# Shaping a minibinder against GDP-mannose 4,6-dehydratase

Our target is a bacterial GDP-mannose 4,6-dehydratase, or possibly one domain of it: MYGKALEIPLKETTPFYPRSPYGCAKVYAYWITKNYRESYSMFACNGILFNHESPRRGETFVTRKITRGLARIKLGKEEKLFLGNLDAQRDWGYAKDYVYGMWLMMQEEISDDYILATNETHTVREFVEKTAMHLGFELVWQGEGLNEKGIDQKTGKTIIEIDPKYFRPAEVDILLGDYSKAKNKFGWEPEVKFEELVKIMAEADLENESKSL

We start from this 68-residue minibinder: MVVLVKKGGTRILAASKEPDEQRLLQELAEILRAEGRTVIILPLGGDDEDDEEDIERFIEVLDDPNIQ

The two are predicted to dock like this:
């Protein structure tokens, strides 16, 4: 929907610059909703949700790939986790905080549009490091680029490698959401911060993987 | 992006084109239904590449005078 980030952080007032037909479709849905709200006095809200992470996140998302992959390595079910761009930055929030934010939006007398986000970014590397810590690894990095490896010092084994198929140069776009409109209007802010989010997801995947064999 | 609409004081429509947002809308719907609200969640189309069909559904819901 925002596509090319015209401001950092992104706000509800930030102009949209969609970069795909899918992004254009979201912009159209946004304006139709706003038009019906204004023209017919409908209670209608657009909720602009940034990344919403949880133990139920799809397994192909990088966060679940990390928590599930490292849990499997911990349990001896896998030897290595293969990742792409470790330096990619994301605004990651907890899904239940966003459900609560949407519930609060529905309690307002006057409908409006709101961003739900954390106003923080963290790297894929940071997510890996915190997951590894919570699962009892002593992770260190060696090498760079395609040759970078994550090594568990407790065992001396390489547990993380770069997949050349998914390796990209450093990303220049940062998707960072400003939730201050929601905070100022109805007091919403994310309660679960990055380290707790990682802990929740890592512990859930460790439990899930321990039960499946 | 989600769309959230109240109609008739007790009816809520919730829609998203994103499958992961659909899970969040189900959780929201559980809370709202426990409060006595009627919640309708609009399904996504069966074809992930057909964004025009999804937009047409949003328009149909917004235009439908019979959604009560």
């Amino acid at each position: 929907m925002y596509g090319k980030a015209l401001e950092i952080p992104l706000k509800e007032t930030t102009p949209f610059y969609p970069r795909s037909p899918y992004g254009c479709a979201k912009v159209y849905a946004y304006w139709i909703t706003k038009n019906y709200r204004e023209s017919y006095s409908m209670f209608a809200c657009n909720g602009i949700l940034f990344n919403h992470e949880s133990p139920r996140r799809g397994e192909t998302f990088v966060t679940r790939k990390i928590t599930r992959g490292l849990a499997r390595i911990k349990l001896g079910k896998e030897e290595k986790l293969f990742l792409g761009n470790l330096d990619a930055q994301r605004d990651w929030g907890y899904a239940k905080d966003y459900v609560y934010g949407m519930w609060l939006m529905m309690q307002e007398e006057i409908s409006d549009d709101y961003i739900l986000a954390t106003n923080e970014t963290h790297t894929v590397r940071e997510f890996v490091e915190k997951t590894a810590m919570h699962l009892g690894f002593e992770l260190v990095w060696q090498g760079e680029g395609l040759n970078e490896k994550g090594i568990d010092q407790k065992t001396g084994k390489t547990i993380i490698e770069i997949d050349p198929k998914y390796f990209r140069p450093a990303e220049v776009d940062i998707l960072l959401g400003d939730y201050s409109k929601a905070k100022n209007k109805f007091g919403w802010e994310p309660e679960v911060k990055f380290e707790e989010l990682v802990k929740i997801m890592a512990e859930a995947d460790l439990e899930n993987e321990s039960k499946s064999l | 992006m989600v769309v959230l609409v109240k109609k008739g004081g007790t009816r809520i429509l919730a829609a998203s084109k994103e499958p992961d947002e659909q899970r969040l809308l189900q959780e929201l719907a559980e809370i709202l239904r426990a409060e006595g609200r009627t919640v309708i969640i609009l399904p996504l189309g069966g074809d992930d590449e057909d964004d025009e069909e999804d937009i047409e559904r949003f328009i149909e819901v917004l235009d439908d005078p019979n959604i009560q």

Let's walk through the site. The binder's first strand pairs with a target strand, making backbone hydrogen bonds to Phe43, Cys45 and Gly47. Its first helix covers a hydrophobic target patch of Val99, Met102 and Trp103 and reaches toward His52 and Arg57. Its second helix lies along the target helix that carries Tyr22, Tyr28, Ala29 and Tyr36.

Every structure here is predicted, and each mutation's effect is computed from those predictions rather than measured. Each round mutates the best sequence so far, which we'll call the working design.

## The second helix and the paired strand

Round 1 takes Asp51 to Phe in the binder's second helix, where the aspartate rests against target Tyr22 and Ala25. Computed binding stays about level, so we keep the starting design. The ring sits on target Ala29 instead, while binder Glu52 picks up a hydrogen bond to target Tyr28. We seem to have traded contacts of similar worth.

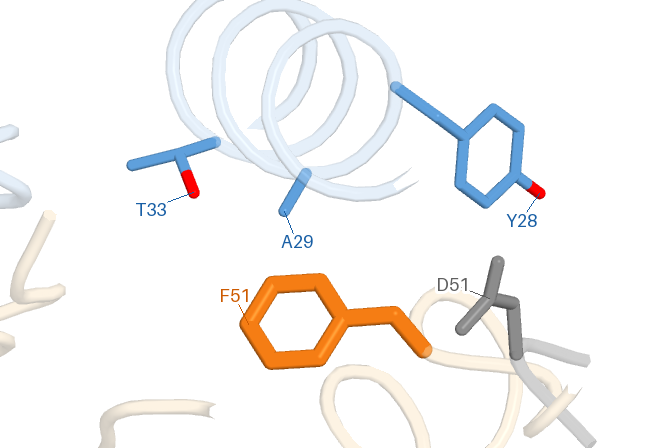
Asp51 to Phe near target Tyr28, Ala29 and Thr33, with the old side chain in gray, the new one in orange and target residues in blue. Throughout, dashed lines are the polar contacts of just the one model drawn; some don't hold up in repeat predictions, and the text doesn't count them.

Round 2 changes Leu4 to Pro in the binder's first strand. This leucine makes a backbone hydrogen bond with target Cys45 and leans on target Met102 and Met106. The predicted effect is strongly negative, and Leu4 stays. The calculation cannot place the variant reliably. Proline has no backbone NH to donate and fits poorly in strands, so it probably disrupts the pairing.

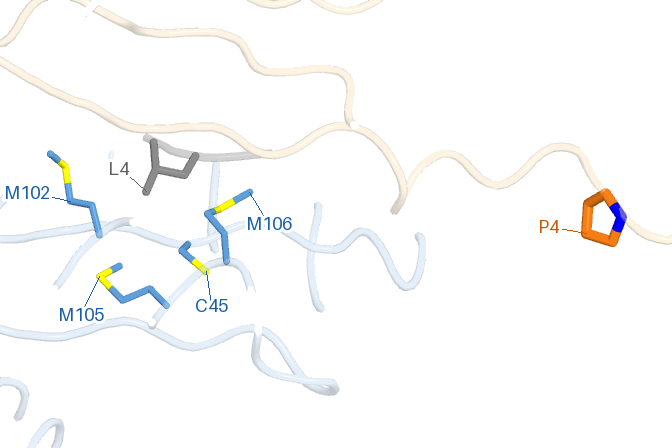
Leu4 to Pro, laid onto the working design's pose beside target Cys45, Met102, Met105 and Met106.

## The two helices and the end of the strand

Round 3 combines Leu24 to Tyr with Arg37 to Leu. In the binder's first helix, Leu24 nestles among target His52, Ala95, Val99 and Met102, while binder Arg37, in a loop, has no lasting partner. Computed binding goes down sharply, and we keep neither mutation. The binder shifts, putting the tyrosine on target Tyr40 and letting the new leucine graze target Ala29. Tyrosine may be too bulky for the original niche, although the loop mutation could contribute.

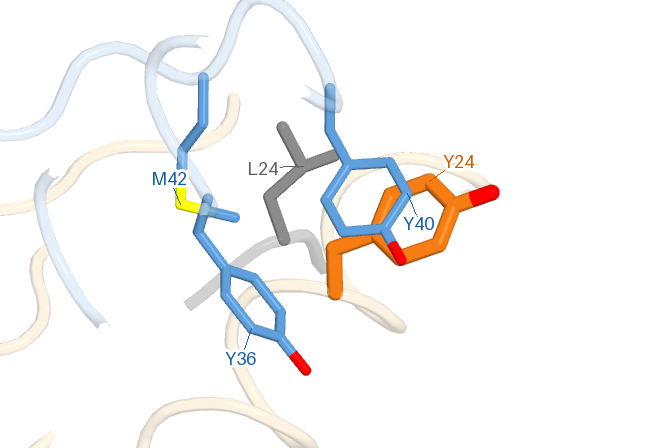
Leu24 to Tyr, with target Tyr36, Tyr40 and Met42.

In round 4 we have Lys6 to Met and Asp51 to Leu. Lys6, on the binder's strand, pairs with target Phe43, lies against it and target Met106, and hydrogen-bonds to the Met106 backbone. Binder Asp51 touches target Tyr22 and Ala25. The pair is predicted to destabilize the complex severely, so it is dropped. The binder docks differently, with the methionine on target Ala29 and the leucine on target Tyr100 and Trp103. Since position 51 tolerates phenylalanine, suspicion falls on losing the lysine, but neither mutation is tested alone.

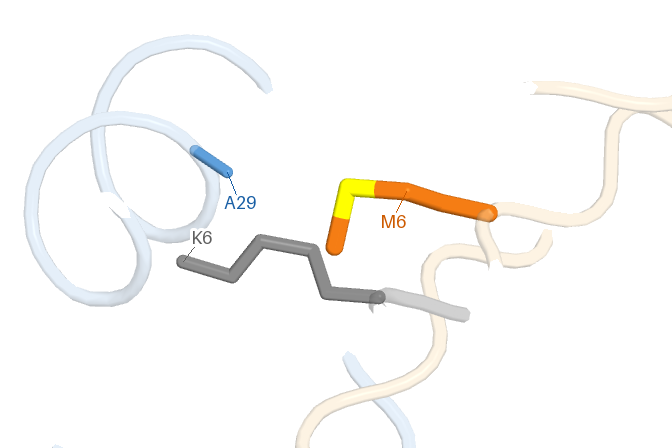
Lys6 to Met, with target Ala29.

Round 5 makes two mutations in the binder's first helix, Glu27 to Asp and Glu35 to Met. Glu27 touches target Val99, and Glu35 both touches and hydrogen-bonds to target Trp103. Together they are expected to hurt, and the working design stands. The aspartate adds a salt bridge to target Arg56. The methionine stays on Trp103 without the hydrogen bond, and binder Asp63 lets go of target Tyr36. Those losses may outweigh the new charge pair.

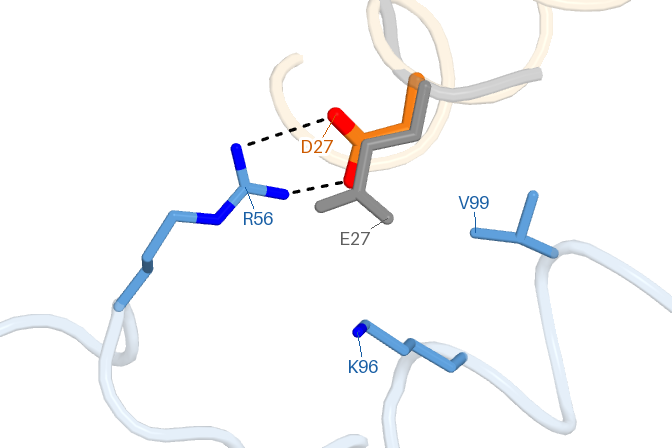
Glu27 to Asp, with target Arg56, Lys96 and Val99.

## Hydrophobic side chains on the second helix and the strand

Round 6 takes Leu62 to Phe, where the binder's second helix meets target Tyr36. The predicted effect is roughly neutral, and we keep leucine. The ring finds no consistent partner. Binder Asp63 loses its hydrogen bond to target Tyr36 as binder Glu52 gains one to target Tyr28, so the changes may cancel.

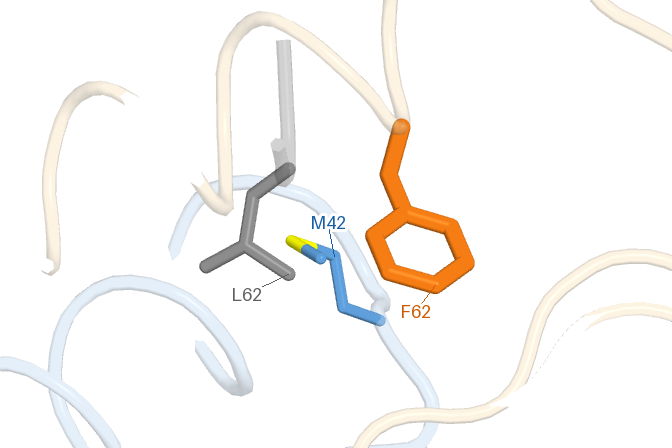
Leu62 to Phe, with target Met42.

Round 7 pairs that same Leu62 to Phe with Leu4 to Val. Recall that Leu62 meets target Tyr36, while Leu4 reaches from the paired strand to target Met102 and Met106. This combination is heavily disfavored by the calculation and is set aside. No dependable docking emerges. Because Phe62 alone makes little difference, valine is the likely cause. It suits strands well, so I'd infer that leucine's longer reach toward the methionines matters too.

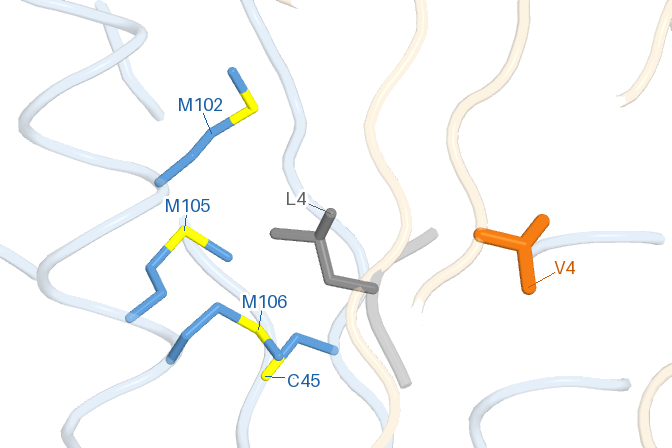
Leu4 to Val, laid onto the working design's pose beside target Cys45, Met102, Met105 and Met106.

Round 8 changes Phe58 to Leu in the binder's second helix, replacing a ring that rests on target Ala29. Computed binding hardly moves, and Phe58 remains. The leucine only brushes target Thr33, but binder Ile55 and Ile59 gain contacts with target Ile32 and Tyr36, respectively. The neighbors appear to compensate.

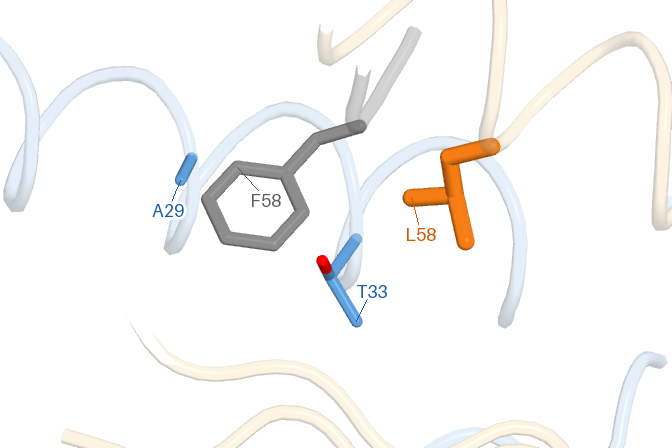
Phe58 to Leu, with target Ala29 and Thr33.

Round 9 tries Leu62 to Val, shortening the binder side chain beside target Tyr36. This is expected neither to help nor to hurt, so we still hold the starting design. Valine makes no persistent contact, and binder Ile59 moves onto Tyr36. With both larger and smaller replacements tolerated, position 62 probably contributes little.

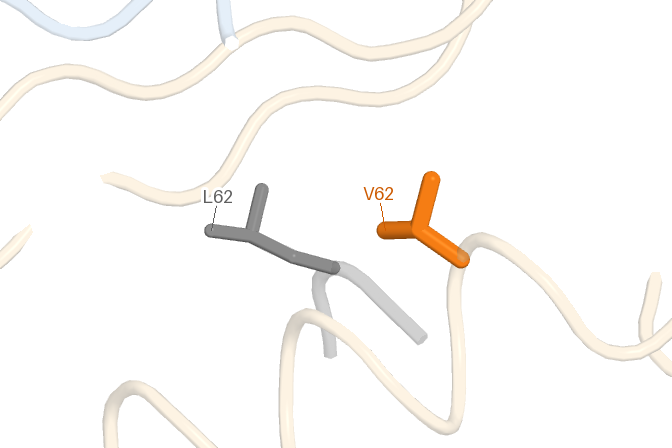
Leu62 to Val, with no target residue near enough to draw.

## The start of the strand and the first helix

Round 10 brings Val3 to Gln together with Glu27 to Asp. On the binder's strand, Val3 touches target Thr33, and on its first helix, Glu27 touches target Val99. Computed binding goes up, and both mutations enter the working design. Glutamine keeps the Thr33 contact, reaches target Ala29 and hydrogen-bonds to target Asn46. Aspartate stays on Val99 and again forms a salt bridge with target Arg56. Either polar interaction could help, and this round alone cannot separate them.

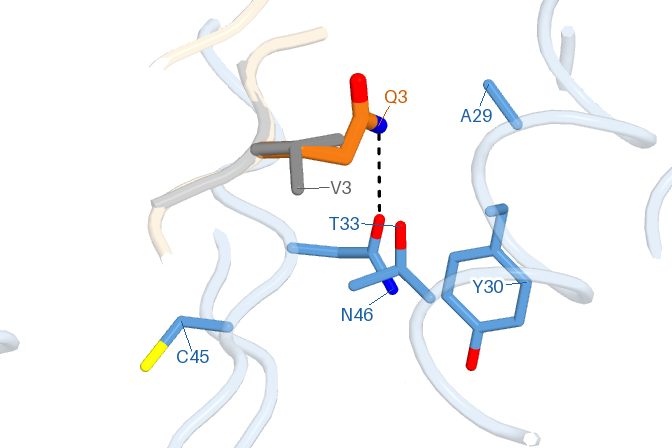
Val3 to Gln, with target Ala29, Tyr30, Thr33, Cys45 and Asn46.

Round 11 takes Glu21 to Met, where the binder's first helix lies against target His52. The mutation is predicted to stabilize the complex, and we carry it forward. Methionine touches the same histidine, and an uncharged, flexible chain may sit more comfortably on that ring. Elsewhere, binder Val2 and Leu4 gain target Leu49 and Met105, respectively, but other contacts lapse, so the explanation is tentative.

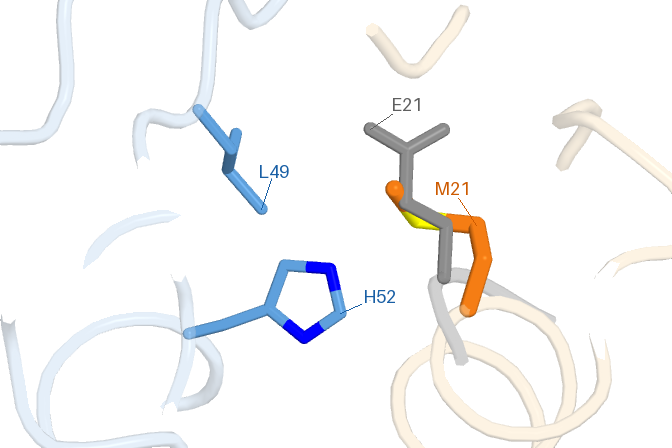
Glu21 to Met, with target Leu49 and His52.

Round 12 returns binder Asp27 to Glu, lengthening the side chain that pairs with target Arg56 and touches target Val99. The calculation has no real preference, and Asp27 stays. Glutamate keeps the valine contact but loses the salt bridge. That bridge therefore looks dispensable, which points to Gln3 as the main source of the gain in round 10.

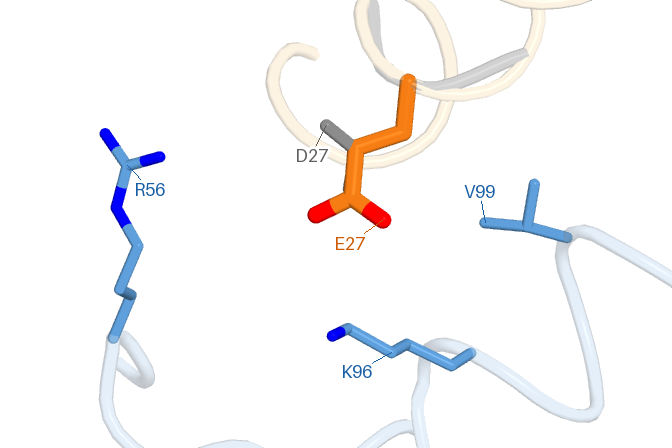
Asp27 to Glu, with target Arg56, Lys96 and Val99.

Round 13 changes Asp20 to Glu in the binder's first helix. The aspartate lies against target Arg57, forms a salt bridge with it, and hydrogen-bonds to the backbone of target Gly58. Predicted binding is essentially unchanged, so we retain Asp20. Glutamate still touches Arg57 and keeps the hydrogen bond, but swaps the salt bridge for contact with target Phe61, apparently an even exchange.

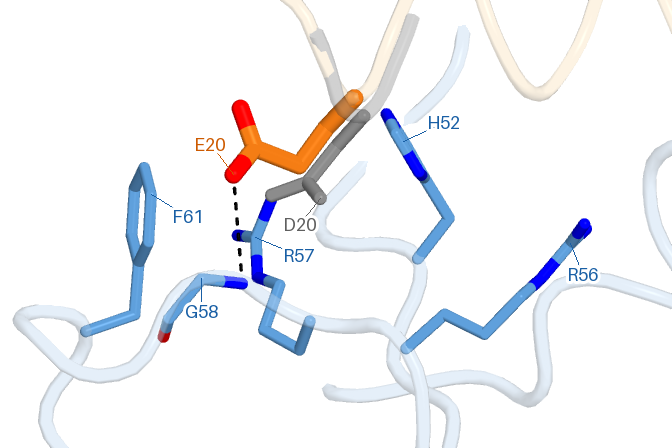
Asp20 to Glu, with target His52, Arg56, Arg57, Gly58 and Phe61.

Round 14 combines Met21 to Glu with Gln26 to Glu in the same binder helix. Met21 rests on target His52, while Gln26 has no regular target contact. The predicted effect is about neutral, and the working design is unchanged. Glu21 just skims the histidine, and Glu26 finds no partner. You might expect a loss from undoing round 11, and the contacts don't explain its absence. Glu26 may compensate, or methionine's advantage may be fragile.

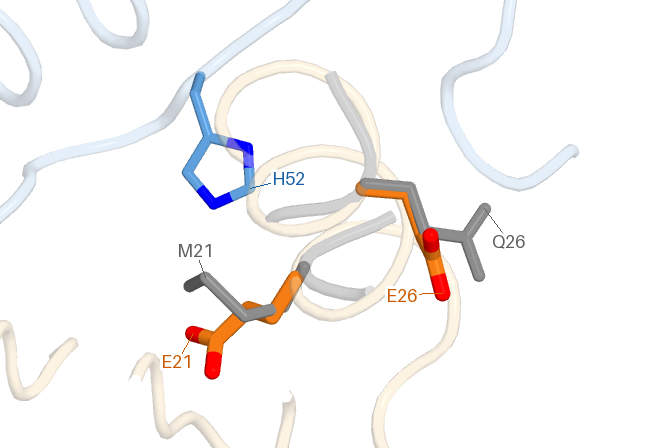
Met21 to Glu and Gln26 to Glu, with target His52.

Round 15 pairs Leu4 to Trp with Leu24 to Thr. Binder Leu4 now touches target Met102, Met105 and Met106 while pairing with Cys45, and binder Leu24 touches target His52 and Ala95. Computed binding goes down, so both leucines stay. Tryptophan preserves the pairing and the methionine contacts, and also presses on target Cys45 and Gly47. Threonine hydrogen-bonds to His52 but loses Ala95. The large ring may crowd the strand, since binder Val2 stops packing against Gly47, or threonine may be too small and polar for its niche. We can't tell which.

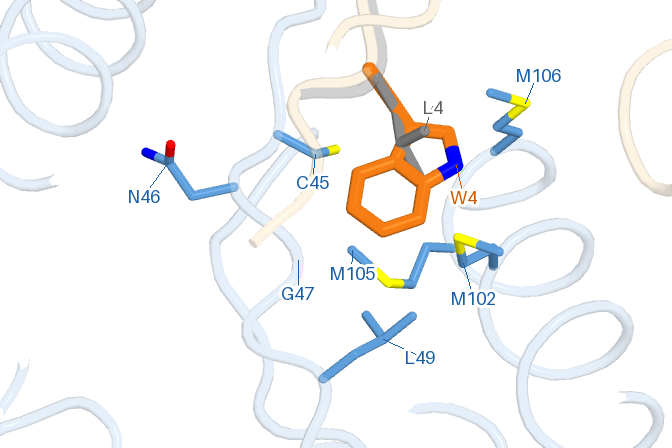
Leu4 to Trp, with target Cys45, Gly47, Met102, Met105 and Met106.

## The interface as a whole

The best design overall carries Val3 to Gln, Glu21 to Met and Glu27 to Asp: MVQLVKKGGTRILAASKEPDMQRLLQDLAEILRAEGRTVIILPLGGDDEDDEEDIERFIEVLDDPNIQ

Its computed binding is far better than the starting design's, and its interface is predicted with confidence.

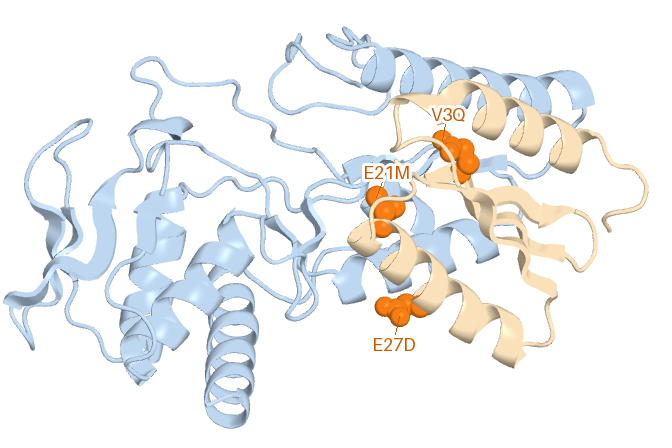
The final complex, with the target in pale blue, the binder in pale orange and the side chains that differ from the start as orange spheres.

So what does this target want? The predictions favor a binder strand whose positions 2, 4 and 6 pair with target Gly47, Cys45 and Phe43. Along that strand, they favor glutamine at 3 to hydrogen-bond with target Asn46, leucine at 4 to reach the target's methionines, and probably lysine at 6.

On the binder's first helix, they favor leucine at 24 and, less certainly, methionine at 21, both beside target His52. A hydrogen-bonding side chain at 35, facing target Trp103, seems worth keeping. Either acidic residue serves at binder positions 20 and 27, and the second helix tolerates the single mutations tried at 51, 58 and 62 without gaining from them.

The predictions argue against proline or valine at binder position 4. With less certainty, because those mutations come in pairs, they also discourage tryptophan at 4, methionine at 6 or 35, and tyrosine or threonine at 24.